User: The target is the molybdopterin synthase sulfur carrier subunit from Thermoactinomycetaceae: MIRILCFAEIGEKLGNSISITAVENMTVSALRRELGRQYPECRELIETCMIAVNQEYAREETIIGTKDEVALIPPISGG

The starting antibody Fv is: VH: QVQLVQSGGGLVKPGGSLRLSCAASGFTVRLYTMSWIRQAPGKGLEWVSDIEAYNGRTEYADFVKGRLTISRDNVKNSMYLHMNSLRVEDTAVYYCARITSFSAVWGQGTLVTVSA VL: EIVMTQSPGTLSLSPGETATLSCRASQMVNYSNLAWYQQRRGQAPRLLIYGASDLATDTPDRFRGSGSGTDFILTISRLEPEDFAVYYCQYSYDGRRTFGQGTKLEIK

Structure prediction before any mutation:
Amino acid sequence: MIRILCFAEIGEKLGNSISITAVENMTVSALRRELGRQYPECRELIETCMIAVNQEYAREETIIGTKDEVALIPPISGG
Amino acid sequence: QVQLVQSGGGLVKPGGSLRLSCAASGFTVRLYTMSWIRQAPGKGLEWVSDIEAYNGRTEYADFVKGRLTISRDNVKNSMYLHMNSLRVEDTAVYYCARITSFSAVWGQGTLVTVSA
Amino acid sequence: EIVMTQSPGTLSLSPGETATLSCRASQMVNYSNLAWYQQRRGQAPRLLIYGASDLATDTPDRFRGSGSGTDFILTISRLEPEDFAVYYCQYSYDGRRTFGQGTKLEIK
């Protein structure tokens, strides 16, 4: 399982801490797609969120493991 | 509504330069990864370049070899493809696109013809 | 480099029939990054399926995607006249994108 901290608007919609099933070599982009499958009403918000891994903003190809701290951070000043 | 409107194509000679423009409306371009994809007459789709959401990191297909450069202007809410040292094989319709995990929005396409 | 190879190159069928289009990767790929596009004559491409099997907005349910690993299939049941078009699979990896060469679905 990968635990995900959700802040601001995304936390209000999904909850402040959620989990998804980890897959081998899961990238940030794959995480984003899986979240959109589980929370289809939030797909647009999920797409605009920045994703942090271990308190650093991550690239779409960054590999995420079950020991990593993952956060979804919606844009504050952008749309 | 979300829309991409393209301009800037045309006819140039080999070795020439062009700048293709892609103006976005209905969304903020900085928040999305943006793409250029081309299609030679009668041929399939070929990915050219991406510019990544937020950080603006760029990626290019191998055939580009530094001749084509993607850029983004967040004030004008627009994306560009700067084309240099053009070759006959660069002749194609060039599309800009916003491709997300769940959707895709395409511009109308811009023809670039490179001919002696 | 990952290459996506589509087959057949051209498929000739009649309305009402079922089309089966194949896309094969040159190595094992993550199905979550596999998409299918439709391009009708004179139009920009349109996303049909993402994540190998999930229908994009406005994709009719007669379209079905499946597969994993190296082998992916697009199935179109009960073909309608508007379904006769070119279909591309597309894979994204390492910040890059690669398209298959396309399958033309033409009316018999």

What does the site look like?

Advisor: I mark antibody residues HC (heavy chain) or LC (light chain), leave target residues unmarked, and number each chain sequentially. Every structure and every gain or loss described here is a computational estimate, not a measurement.

HC Leu31, HC Tyr32 and HC Tyr54 cover a mostly nonpolar patch of Thr48, Met50 and Pro75. HC Phe102 lies against Arg33, Gly36, Arg43 and Glu47, and the light chain also reaches Arg33. Arg37 and Arg59 form salt bridges with the antibody.

User: What does HC T28P + HC Y54F + LC D54Y do?

Advisor: HC Thr28 grazes Gly79, HC Tyr54 touches Met50 and hydrogen-bonds to the Thr48 backbone, and LC Asp54 pairs with Arg37. The predicted effect is negative. No reliable pose emerges, though losing both the hydroxyl and the salt bridge may matter.

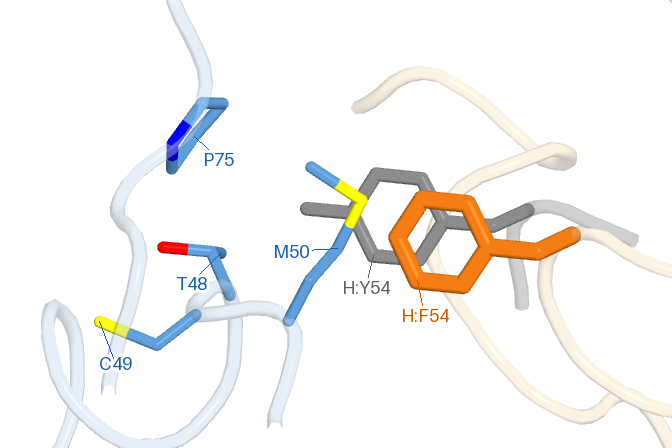
HC Y54F is shown near Thr48 and Met50, with the old side chain gray, the new one orange and target residues blue. Only one of the repeated predictions is pictured each time, with dashes for its possible hydrogen bonds; the text goes by what most predictions agree on, which may be fewer bonds.

User: And HC E59W + LC D94Y?

Advisor: HC Glu59 forms a salt bridge with Arg59, and LC Asp94 skims Glu61. Predicted affinity decreases. The placement is uncertain, but the missing charge pair is a plausible cause.

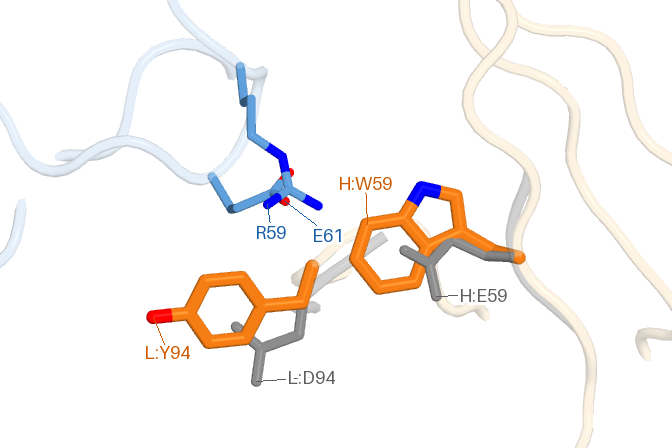
HC E59W + LC D94Y is overlaid on the parent pose near Arg59 and Glu61.

User: What about HC Y54R + LC N33E?

Advisor: HC Tyr54 contacts Thr48 and Met50, while LC Asn33 hydrogen-bonds to Arg33. Predicted affinity increases greatly, and this becomes the parent sequence. HC Arg54 keeps the tyrosine's contacts and adds Pro75. LC Glu33 forms a salt bridge with Arg33 and a hydrogen bond with Ser29. Longer reach and complementary charge could each contribute.

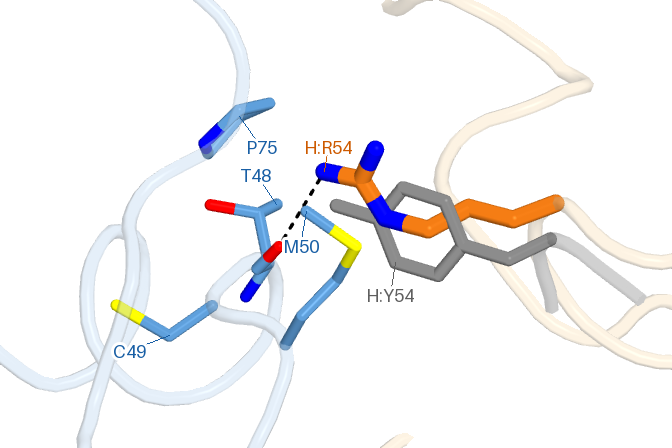
HC Y54R is shown beside Thr48, Met50 and Pro75.

User: How does HC L31A + HC R54N compare with that parent?

Advisor: Both original residues touch Pro75, and HC Arg54 also contacts Met50 and the Thr48 backbone. The design is computed to be strongly unfavorable. HC Ala31 touches Thr48 and HC Asn54 retains only Met50, so the replacements seem too short to cover Pro75.

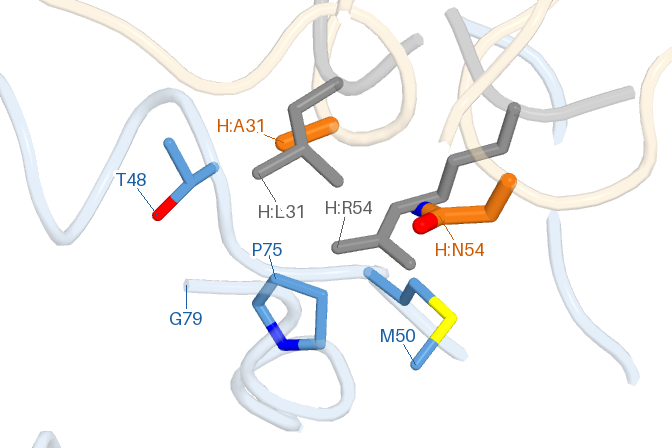
HC L31A + HC R54N is shown with Thr48, Met50 and Pro75.

User: What happens with HC S101E + HC F102T?

Advisor: HC Ser101 hydrogen-bonds to Arg33 and Glu47, and HC Phe102 rests against Arg32, Arg33, Gly36 and Arg43. The pair is predicted to be highly deleterious, with no dependable pose. Glutamate may repel Glu47, and threonine offers less packing surface.

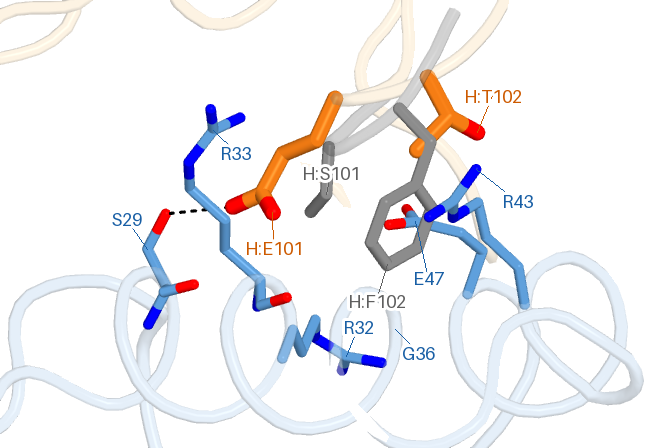
HC S101E + HC F102T is shown among Arg32, Arg33, Arg43 and Glu47.

User: And HC S101A + LC S32R?

Advisor: HC Ser101 bonds to Arg33 and Glu47, while LC Ser32 contacts Ala30 and Arg33. The predicted effect is strongly negative. The antibody adopts a different pose, with both new residues against Tyr57. Losing a hydroxyl or placing positive charge near Arg33 could disfavor the original arrangement.

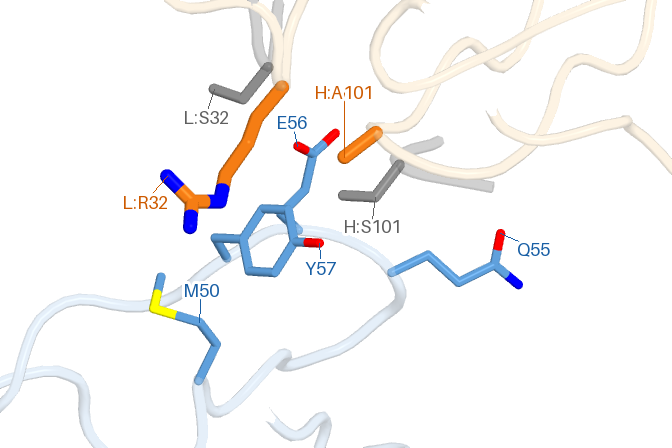
HC S101A + LC S32R is shown near Gln55 and Tyr57, with the parent overlaid on the new pose.

User: What about LC Y50H + LC G95M?

Advisor: LC Tyr50, in the framework, hydrogen-bonds to Arg43, and LC Gly95 brushes Glu61. Predicted affinity decreases sharply. Without a trustworthy pose, the contacts cannot explain why.

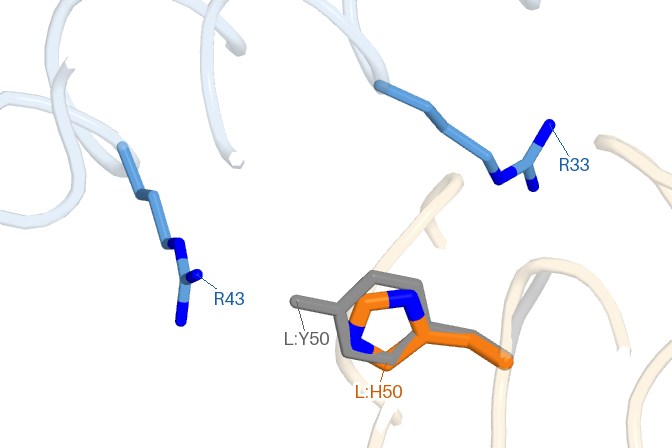
LC Y50H is overlaid on the parent pose beside Arg33 and Arg43.

User: How does HC R54D + LC E33Q fare?

Advisor: HC Arg54 engages Thr48, Met50 and Pro75, and LC Glu33 engages Ser29 and Arg33. This is computed to be very unfavorable, and the pose is unresolved. Aspartate lacks arginine's reach and hydrogen-bond donors, while glutamine cannot form a salt bridge, so either could be responsible.

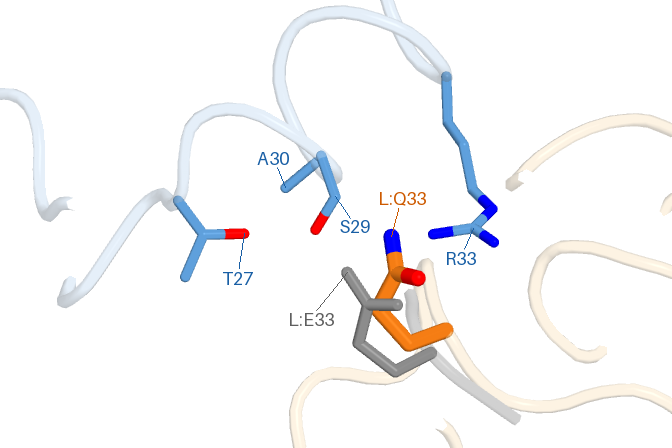
LC E33Q is overlaid on the parent pose near Thr27, Ser29 and Arg33.

User: And HC N55I + HC F102Y?

Advisor: HC Asn55 has no consistent contact, while HC Phe102 touches Arg32, Arg33, Gly36 and Arg43. The predicted effect is strongly positive, making this the parent sequence. HC Ile55 reaches Met50, HC Tyr102 lies against Arg33, Arg43 and Glu47, and HC Arg54 gains a hydrogen bond to the Ile73 backbone. Better nonpolar coverage of Met50 may help, though neither mutation is tested alone.

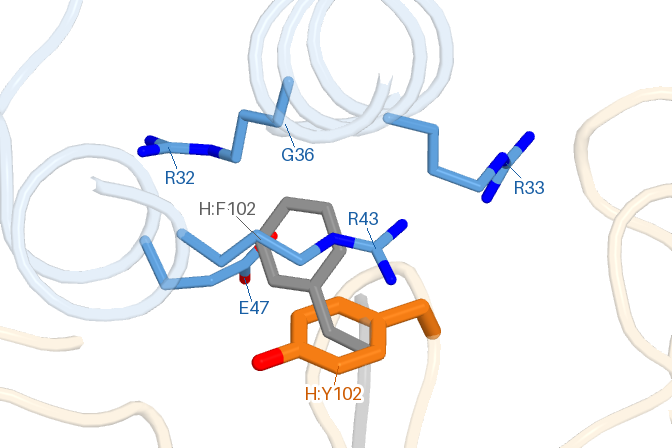
HC F102Y is shown with Arg33, Arg43 and Glu47.

User: What does HC R54W + LC S92N + LC D94K do?

Advisor: HC Arg54 bonds to the Thr48 and Ile73 backbones, LC Ser92 touches Glu61, and LC Asp94 grazes Arg59 and Glu61. Predicted affinity decreases substantially. HC Trp54 keeps the packing and the Thr48 bond but misses Ile73, and LC Asn92 leaves Glu61. Tryptophan's single donor probably cannot replace arginine's several.

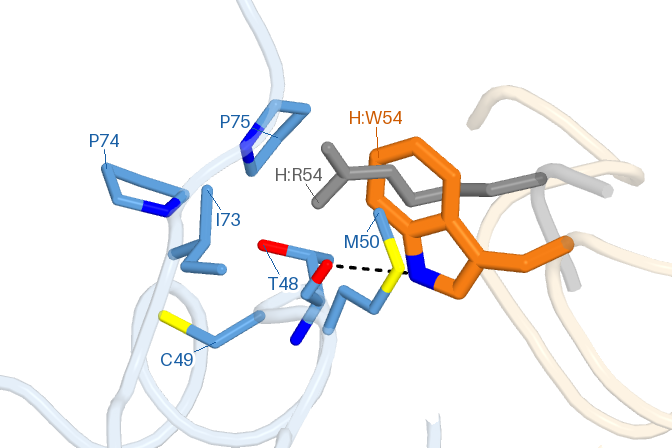
HC R54W is shown among Thr48, Met50, Ile73 and Pro75.

User: What about HC S101Y + LC D54A?

Advisor: HC Ser101 nestles among Ser29, Arg32, Arg33 and Glu47, whereas LC Asp54 now has no stable partner. The design is predicted to be strongly deleterious. No convincing pose results, perhaps because tyrosine cannot reproduce serine's close-range hydrogen bonding.

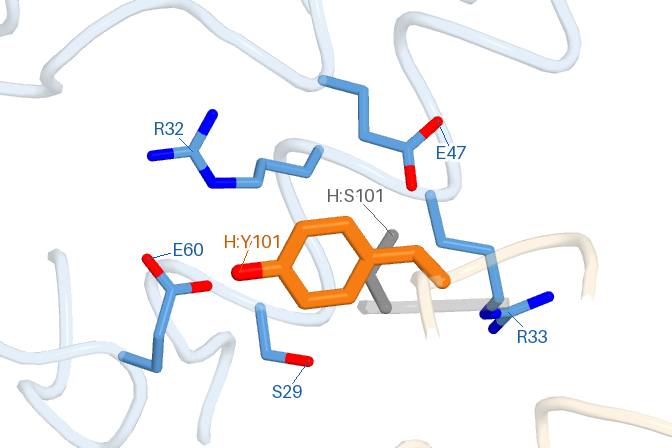
HC S101Y is shown with Ser29, Arg32, Arg33 and Glu47.

User: And LC D94E + LC G95Y?

Advisor: LC Asp94 skims Arg59 and Glu61, and the LC Gly95 backbone hydrogen-bonds to Glu61. The predicted effect is large and negative. LC Tyr95 touches Arg59 instead, and HC Arg54 loses its Ile73 bond. These losses apparently outweigh a new salt bridge from HC Glu52 to Arg59.

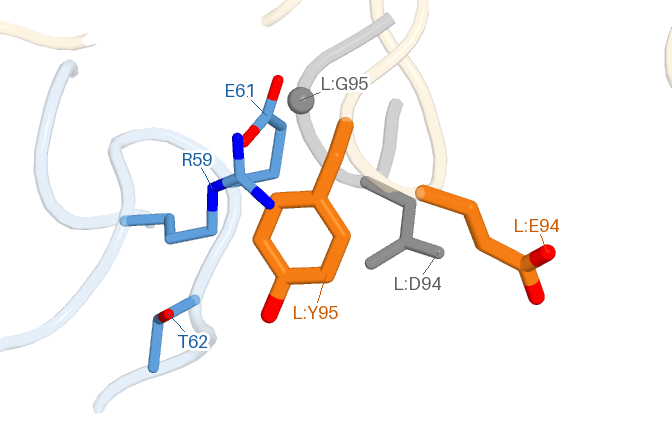
LC D94E + LC G95Y is shown near Arg59, Glu61 and Thr62.

User: How about HC L31F + HC T100L + LC S32D?

Advisor: HC Leu31 touches Thr48 and Pro75, HC Thr100 brushes Glu47, and LC Ser32 bonds to Thr27 and Arg33. The combination is computed to be highly unfavorable. Both HC replacements keep similar contacts, but LC Asp32 loses the Thr27 bond and HC Arg54 loses Ile73, which may explain part of the drop.

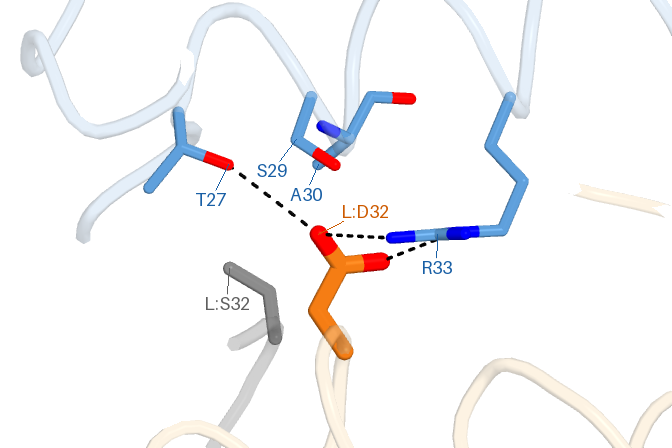
LC S32D is shown beside Thr27, Ala30 and Arg33.

User: What happens with HC Y32Q + HC S101D + HC Y102F?

Advisor: HC Tyr32 bonds to Glu44 and touches Thr48, while HC Ser101 and HC Tyr102 both contact Arg33 and Glu47. Predicted affinity decreases steeply, leaving no reliable pose. An aspartate beside Glu47 is one possible cause.

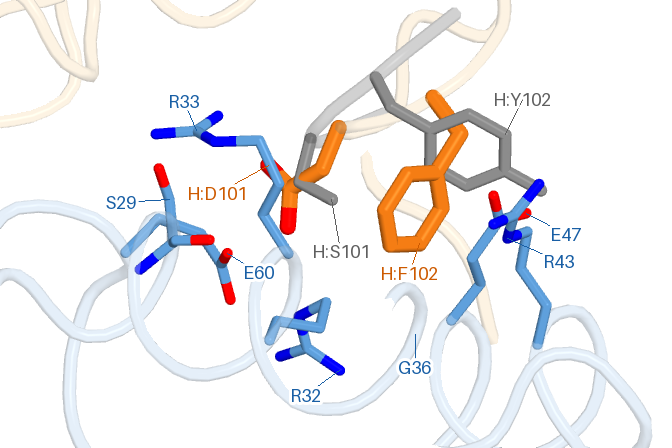
HC S101D + HC Y102F is shown among Arg33, Arg43 and Glu47.

User: And HC A53G + HC T58I + LC S32F?

Advisor: Neither HC residue has a consistent target contact, and LC Ser32 bonds to Thr27 and Arg33. This is predicted to be beneficial and becomes the parent sequence. LC Phe32 keeps its backbone bond to Arg33 and spreads over Val23, Asn25, Met26 and Ala30, plausibly burying nonpolar surface. The HC mutations could act indirectly, since HC Arg54 gains a bond to the Pro74 backbone and HC Ile55 reaches Tyr57.

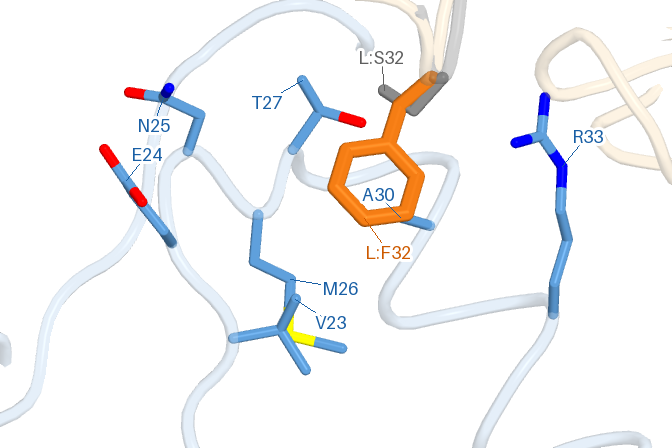
LC S32F is shown with Val23, Asn25, Met26 and Ala30.

User: What about HC R57W + LC F32I + LC S92Y?

Advisor: HC Arg57 lies against the like-charged Arg59, LC Phe32 covers the Val23 patch, and LC Ser92 touches Glu61. The predicted effect is strongly negative. HC Trp57 still touches Arg59, but LC Ile32 reaches only Ala30 and Arg33, and LC Tyr92 moves to Ser29 and Glu60. HC Arg54 loses its bonds to the target backbone, suggesting that the wider interface shifts.

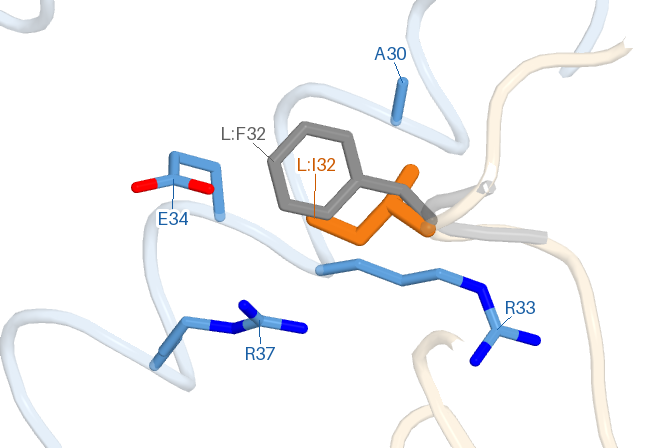
LC F32I is shown near Ala30 and Arg33, with the parent overlaid on the new pose.

User: How does HC R57F + HC R98P fare?

Advisor: HC Arg57 touches Arg59, and HC Arg98 grazes Glu44. The pair is computed to be very unfavorable. HC Phe57 stays against Arg59, but HC Tyr32 loses its Glu44 bond and HC Arg54 its Ile73 bond. Proline may distort the loop base, masking any relief of charge repulsion.

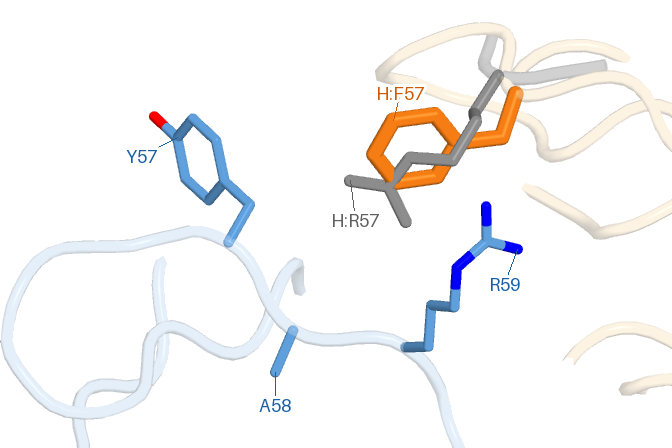
HC R57F is shown beside the target's Tyr57, Ala58 and Arg59.

User: Which design is best overall?

Advisor: It carries HC A53G + HC Y54R + HC N55I + HC T58I + HC F102Y + LC S32F + LC N33E, with a confidently modelled interface and predicted affinity far above the start.

Its sequence is: VH: QVQLVQSGGGLVKPGGSLRLSCAASGFTVRLYTMSWIRQAPGKGLEWVSDIEGRIGRIEYADFVKGRLTISRDNVKNSMYLHMNSLRVEDTAVYYCARITSYSAVWGQGTLVTVSA VL: EIVMTQSPGTLSLSPGETATLSCRASQMVNYFELAWYQQRRGQAPRLLIYGASDLATDTPDRFRGSGSGTDFILTISRLEPEDFAVYYCQYSYDGRRTFGQGTKLEIK

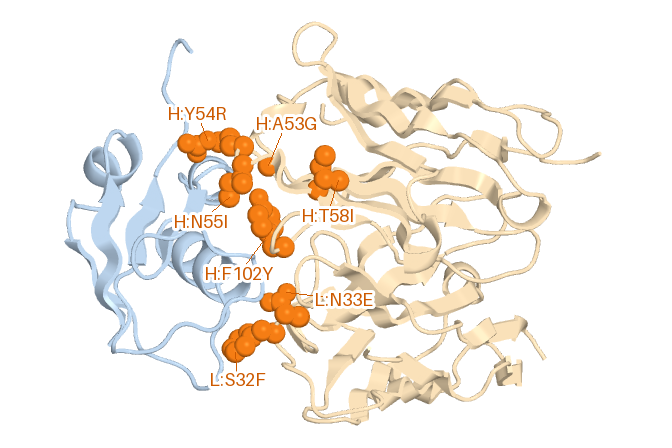
The final complex shows the target in pale blue, the antibody in pale orange and the mutated side chains as orange spheres.

User: What does this target want from a binder?

Advisor: The predictions favor a long hydrogen-bond donor, HC Arg54, reaching the Thr48, Ile73 and Pro74 backbones, with nonpolar HC Leu31 and HC Ile55 covering Pro75 and Met50. Along the charged helices, they favor small, hydroxyl-bearing HC Ser101 beside aromatic HC Tyr102. In the light chain, they favor aromatic LC Phe32 on the Val23 patch, small LC Ser92 and LC Gly95 near Glu61, and acidic LC Glu33, which in the final model bonds to Thr27 and Ser29 rather than Arg33.

They disfavor designs that replace HC Arg54 or HC Ser101, put a charge at LC position 32, or enlarge LC positions 92 and 95. Because the mutations always come in groups, each single-position preference remains an inference.